Antibody substitutions at the surface of LSm6

The target is the U6 snRNA-associated Sm-like protein LSm6: MSKRTNPTDFLKNIIGKPVLVKLNTGTDFRGILTMLDGFMNIALEHSEEYEGGVLKRKYGDAFIRGNNVLYLSAQKKV

The starting antibody Fv, numbered sequentially along each chain, is: VH: QVQLVQSGAEVKKPGASVKVSCKAFGYIFTRYYIHWVRQAPGQGLEWVGWINASTGKTNYAQKFQGRVTMTRDTSISTAYMELSRLRSDDTAVYYCARFPEFFERRAIWGQGTMVTVSS VL: DIQMTQSPSSVSASVGDRVTIACRASESIEDLLNWYQQRPGKAPQLLIYAADDLASGVPSRFSGSGSGTDFTLTINSLQPEDFATYYCQQSYSTPLTFGGGTKLEIK

This is the structural model for those sequences.
């Protein structure tokens, strides 16, 4: 029987990796995940903001409040 | 069965206005932008602008600034594009679309609305 | 505004051929370029996302490459249903812009 991945193990596995973040308002971010907590508060470096699939702005470090996050996904393409 | 369904064809005289509707089905409307793209007969694709379905924020191509208004009604999952002071060179098929994003490698296009402007 | 130049404007080819379509941006758009197929009388359909990422449900005979300013769509082993017009589109900055299109005619 394969081991079931719990949320904490998933979170540890994606720190330092490229991630995609979709906000409740439809805005997307991508960047390198540096922090993620149990409230979905997210810190990114080399972050970029997208509106409607269009690059809006490149940030360095970014912090996203968890209450704005719809979901987070690992990204293989940088 | 995600889809965008647009209102029917319109025939207008120069100087009039047209309002095209675009109703979303099968997804949470307020999570995405709606883009509007037009195509004159026998011609290529031309971006008109986008609207954020949640906030109502818009971005219009400069060519249409002052003549186009994009709105939405979140209670019925519907986006609208209104183009005023119509000219014969506004004759085109007008599409609404949900463009691809990093999380979804899929675009959803409406069926198109033919707007004909003739005197 | 970022101008997208597409070439050739039309091409005739036989079933089974390999066809290559070029798209050039007037300034770097990184990999933020999409490819669309439009069959006569139909809305456009996404083929390639972000230069080289094949869209859901698109046959593997389609592929994209490039970054910066020069991009290529390739159709391997051309099929009769590939008769269409193909457009590139940049998503780097507003206004979004499309290439002029490439009409593919099957001999």

All structures and changes in binding described here are predictions, not measurements.

What does heavy F103N in CDR-H3 do alongside light Y92V in CDR-L3? Computed binding goes down. In the parent, here the starting design, heavy F103 lies against target L20, V21, K22, Y71 and S73, and light Y92 against target L55. The mutant cannot be placed reliably, so its contacts are unknown, and either substitution could be responsible.

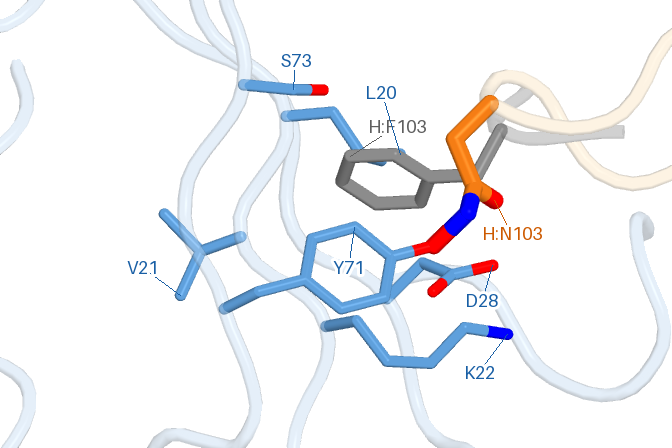
Heavy F103N near target L20, K22 and Y71, with the old side chain gray, the new one orange and target residues blue. Each close-up shows one of several predicted models, with close polar atoms joined by dashes; a bond that most other predictions lack is treated as absent in the text.

How does heavy E101Y, also in CDR-H3, fare alone? It is predicted to be harmful. The parent's glutamate forms a salt bridge with target K22, though it also sits near the negative target D28. The tyrosine's position is uncertain, but it has no charge, which suggests that the bridge is worth more than relief from that repulsion.

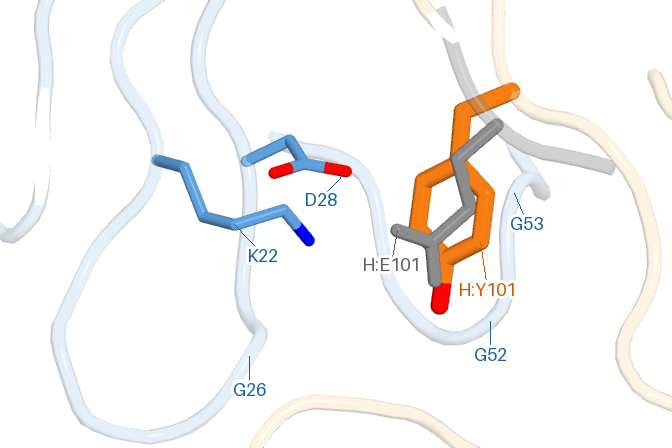
Heavy E101Y with target K22, D28 and G52.

What if heavy N52L in CDR-H2 is paired with light L32V in CDR-L1? The mutant is a much poorer predicted binder. Heavy N52 hydrogen-bonds to the backbone of target T25, which a leucine side chain cannot do, and light L32 rests on target Y50, which valine may be too short to reach. Both explanations are tentative, since no dependable model of the complex emerges.

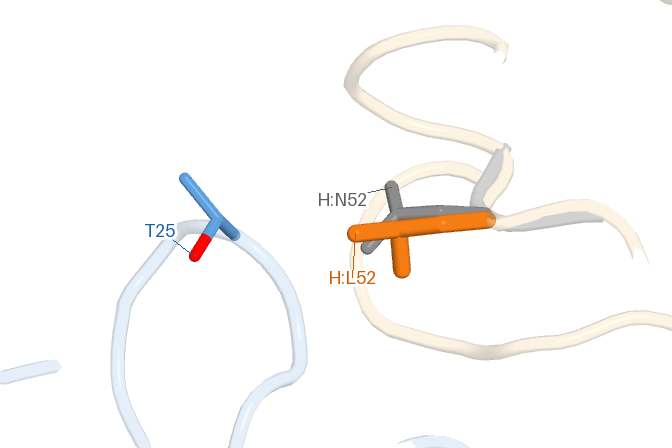
Heavy N52L, overlaid on the parent's pose, beside target T25.

And light S91N/T94A, both in CDR-L3? This pair is expected to hurt. Light S91 shares a backbone-to-backbone hydrogen bond with target L55, while light T94 only grazes target V54. A new side chain could disturb such a bond by shifting the loop, but the mutant's placement is too uncertain to tell.

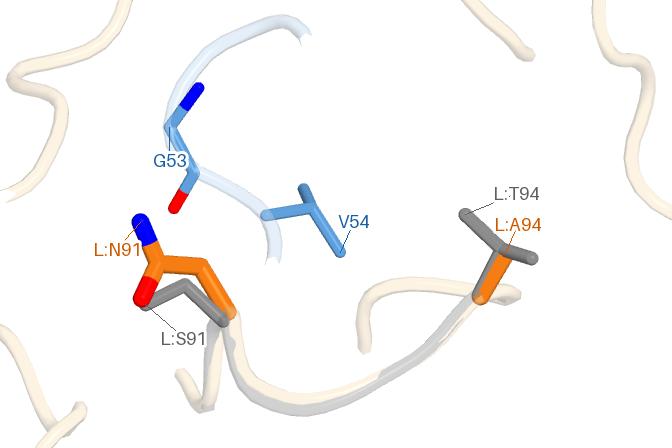
Light S91N/T94A, overlaid on the parent's pose, with target G53 and V54.

What comes of heavy F103Q with light Y92W? The result is inferior by the score. Glutamine replaces the ring that covers the target patch around L20 and Y71, and tryptophan adds bulk where tyrosine meets target L55. The new contacts are unresolved, and the two effects cannot be separated.

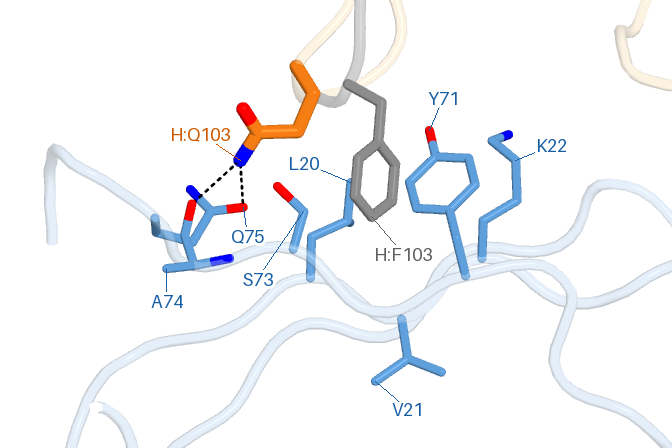
Heavy F103Q among target L20, K22, Y71 and S73.

What happens with heavy F102L in CDR-H3? Computed binding goes up sharply, and this mutant becomes the parent. Leucine keeps the phenylalanine's contacts with target L20, R30 and Y50 and adds target D28. Elsewhere, heavy E101 settles against target G52, and light D52 loses its salt bridge to target K77. The smaller hydrophobic side chain probably fits these target strands better than a rigid ring.

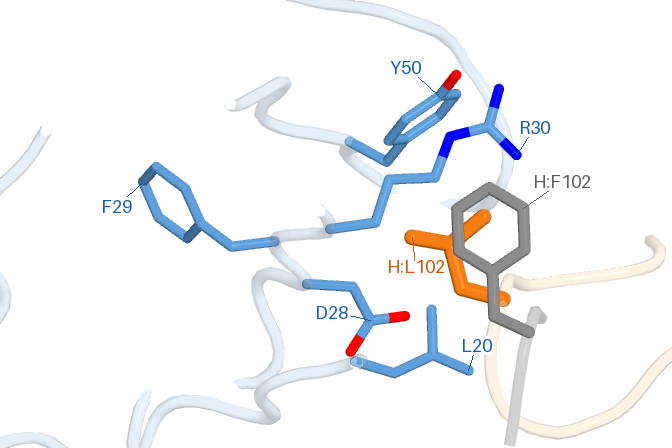
Heavy F102L with target L20, D28, R30 and Y50.

How does this parent respond to heavy L102P with light S91G? The combination is predicted to be very harmful. Of the leucine's partners, proline retains only target L20, and neighboring heavy F103 loses target V21, K22 and D28. The light chain's backbone bond from position 91 to target L55 gives way to faint contact, perhaps because glycine loosens the loop.

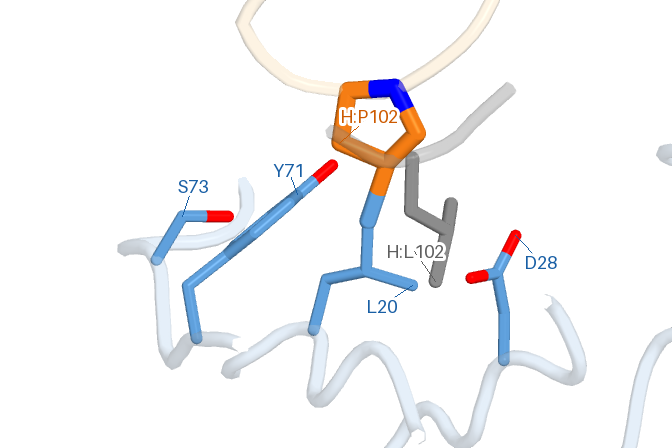
Heavy L102P, with the parent overlaid on the mutant's pose, near target L20, D28, Y71 and S73.

What about heavy E101P/R105L within CDR-H3? It makes a poorer predicted binder. Proline touches target D28 but gives up the salt bridge to target K22 and the contact with target G52. Neither side chain at heavy 105 engages the target steadily. The lost bridge is a plausible cause, as with heavy E101Y, despite a new hydrogen bond from heavy E104 to target Y71.

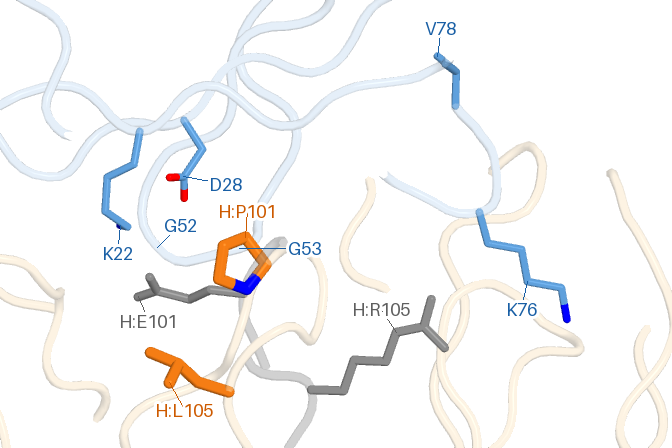
Heavy E101P/R105L with target K22, D28, G52 and K76.

Where does heavy R31S/L102I, spanning CDR-H1 and CDR-H3, lead? Computed binding drops steeply. Heavy R31 has a backbone hydrogen bond to target K22 and leans on target Y71, whereas serine bonds to the backbone of target N24. Isoleucine keeps target L20 and Y50 but misses D28 and R30, possibly because it branches closer to the backbone. Either change may contribute.

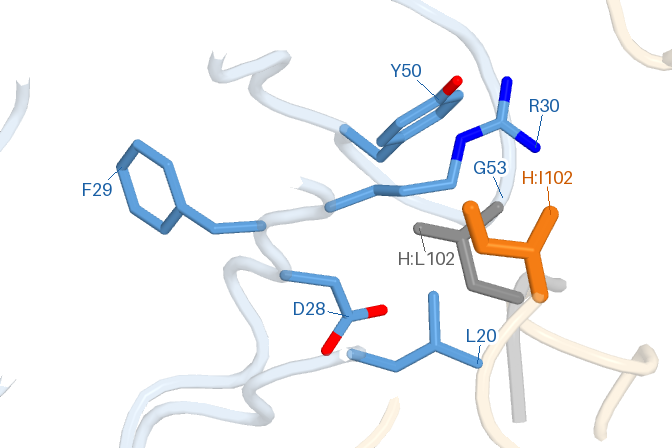
Heavy L102I beside target L20, D28, R30 and Y50.

What does heavy L102P do by itself? It is expected to hurt. Proline reaches target L20, D28 and Y50 but not R30, and heavy F103 again slips off target V21, K22 and D28, suggesting a reshaped loop. The penalty is smaller than when light S91G accompanies it, so that glycine probably adds harm of its own.

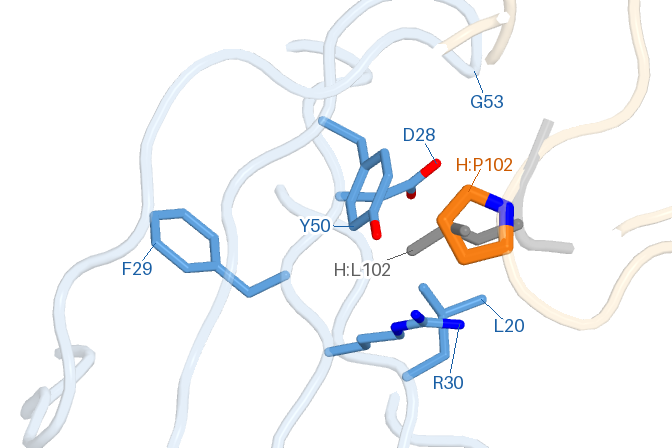
Heavy L102P with target L20, D28, R30 and Y50.

How does heavy S54K/F103Q, in CDR-H2 and CDR-H3, compare with the parent? It is superior by the score, and both substitutions carry forward. Lysine lies against target T25, which serine only brushes. Glutamine trades the ring's broad packing for a hydrogen bond to target Y71, and heavy L102 loses touch with target D28. Neither substitution can take sole credit, but a ring at heavy 103 appears dispensable in this setting.

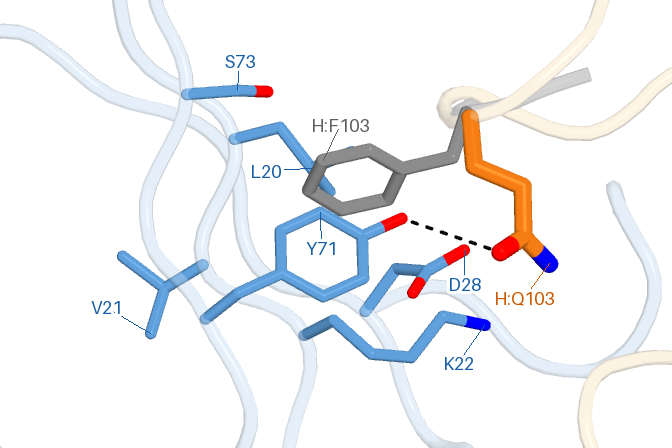
Heavy F103Q near target L20, K22, D28 and Y71.

What follows from heavy F99L in CDR-H3 with light L32K? Computed binding goes down. Heavy 99 loses only a marginal contact with target G52. At light 32, lysine keeps target Y50, loses target L55 and brings positive charge near target R30, a likely source of repulsion. The hydrogen bonds from heavy H35 to target G52 and light S91 to target L55 also disappear.

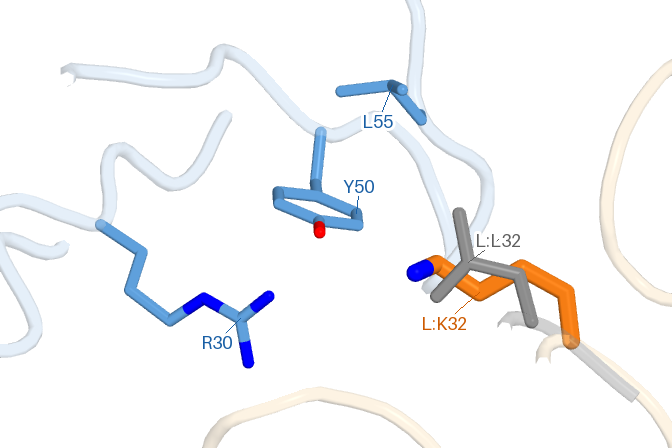
Light L32K with target R30, Y50 and L55.

What is the effect of heavy N52D/K54N in CDR-H2? The mutant is far inferior by the score. Both parent residues engage target T25, and the mutant has no trustworthy placement. Aspartate lacks asparagine's hydrogen-bond donor, so it may fail to bond with the target backbone, though shortening heavy 54 could also matter.

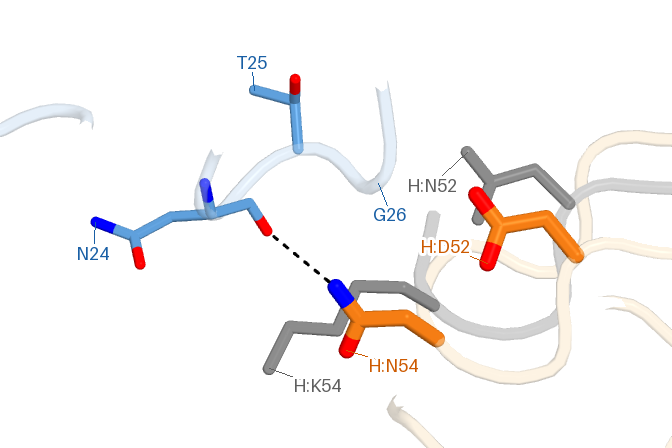
Heavy N52D/K54N beside target N24, T25 and G26.

And heavy N52Q/T55Y in the same loop? This pair is expected to hurt badly. Glutamine preserves the hydrogen bond to the backbone of target T25, and tyrosine contacts that residue just as threonine does. Heavy Q103 loses its bond to target Y71, but the contacts do not readily explain so large a drop.

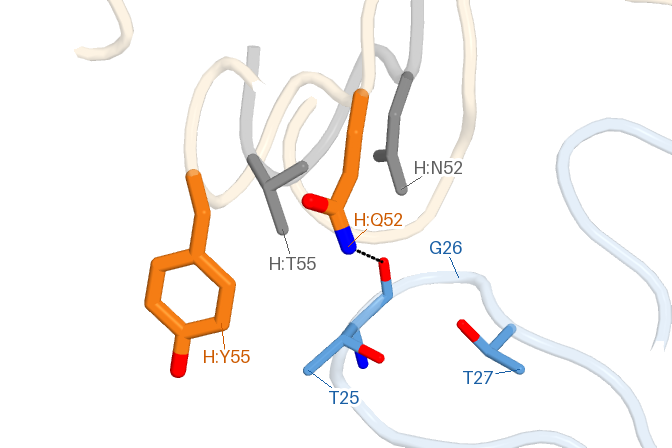
Heavy N52Q/T55Y with target T25, G26 and T27.

What if heavy Q103F is combined with light E30I in CDR-L1? A much poorer predicted binder results. Phenylalanine regains its broad packing in place of the hydrogen bond to target Y71. Isoleucine removes a repulsion with target E48 but also the salt bridge to target K58. Those lost polar interactions may outweigh the packing, although their shares are unknown.

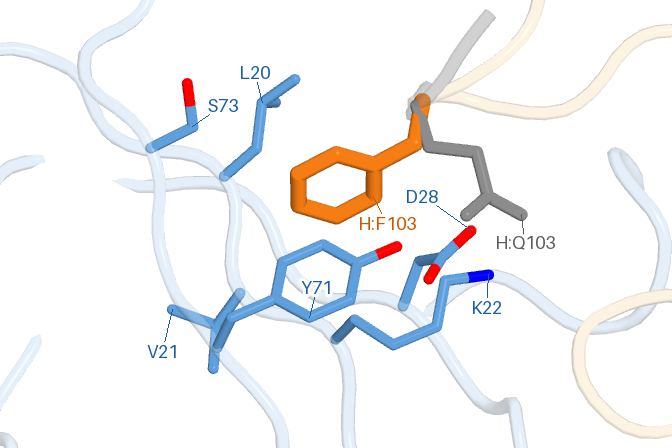
Heavy Q103F among target L20, K22, Y71 and S73.

How does heavy P100R in CDR-H3 fare with light L96V in CDR-L3? The pair is predicted to be helpful, and both are kept. Arginine, like proline, only skims target G53, and valine maintains the leucine's contact with target V54. Heavy L102 regains target D28. Removing proline might let the loop settle differently, but these small contact changes leave the cause open.

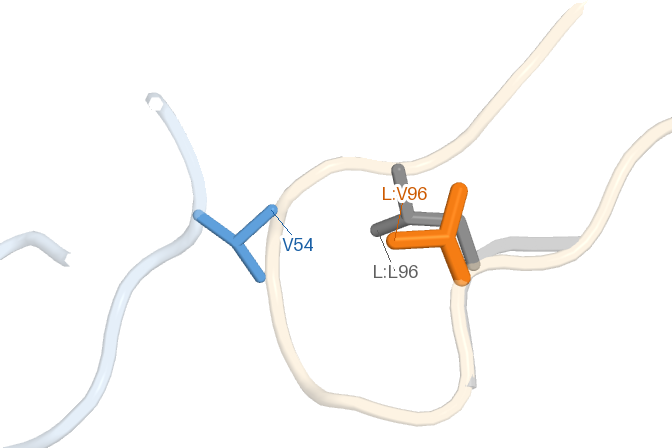
Light L96V beside target V54.

The best design overall carries heavy S54K/P100R/F102L/F103Q and light L96V. It is a far better predicted binder than the start, with a confidently modelled interface. Its sequence is: VH: QVQLVQSGAEVKKPGASVKVSCKAFGYIFTRYYIHWVRQAPGQGLEWVGWINAKTGKTNYAQKFQGRVTMTRDTSISTAYMELSRLRSDDTAVYYCARFRELQERRAIWGQGTMVTVSS VL: DIQMTQSPSSVSASVGDRVTIACRASESIEDLLNWYQQRPGKAPQLLIYAADDLASGVPSRFSGSGSGTDFTLTINSLQPEDFATYYCQQSYSTPVTFGGGTKLEIK

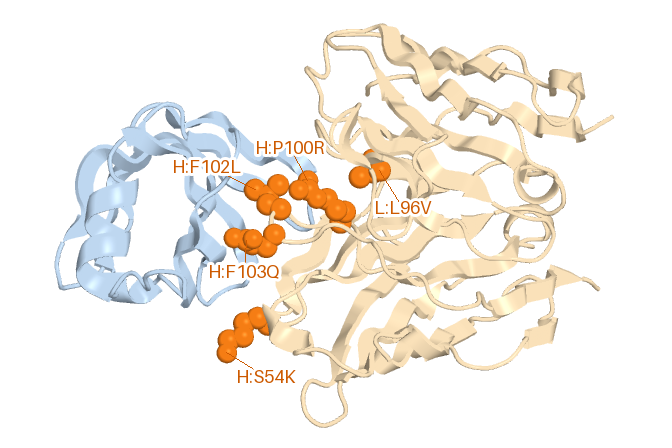
The whole final complex, with the target pale blue, the binder pale orange and side chains that differ from the start as orange spheres.

Against LSm6, the predictions most clearly favor leucine at heavy 102, facing target L20, D28, R30 and Y50, next to glutamate at heavy 101 for target K22. Glutamine at heavy 103, which in the final model packs against target Y71 without the hydrogen bond, is favored jointly with lysine at heavy 54. Arginine at heavy 100 is likewise favored jointly with valine at light 96.

Paired substitutions suggest keeping asparagine at heavy 52 for the backbone of target T25, an acid at light 30 for target K58, leucine at light 32 for target Y50, and light S91 and Y92 along target L55. Heavy Y33, H35, W50 and K57 meet target E51 and G52, but their importance is untested. The predictions argue against proline at heavy 102 and losing the charge at heavy 101 and, less directly, against glycine at light 91 or a positive charge near target R30.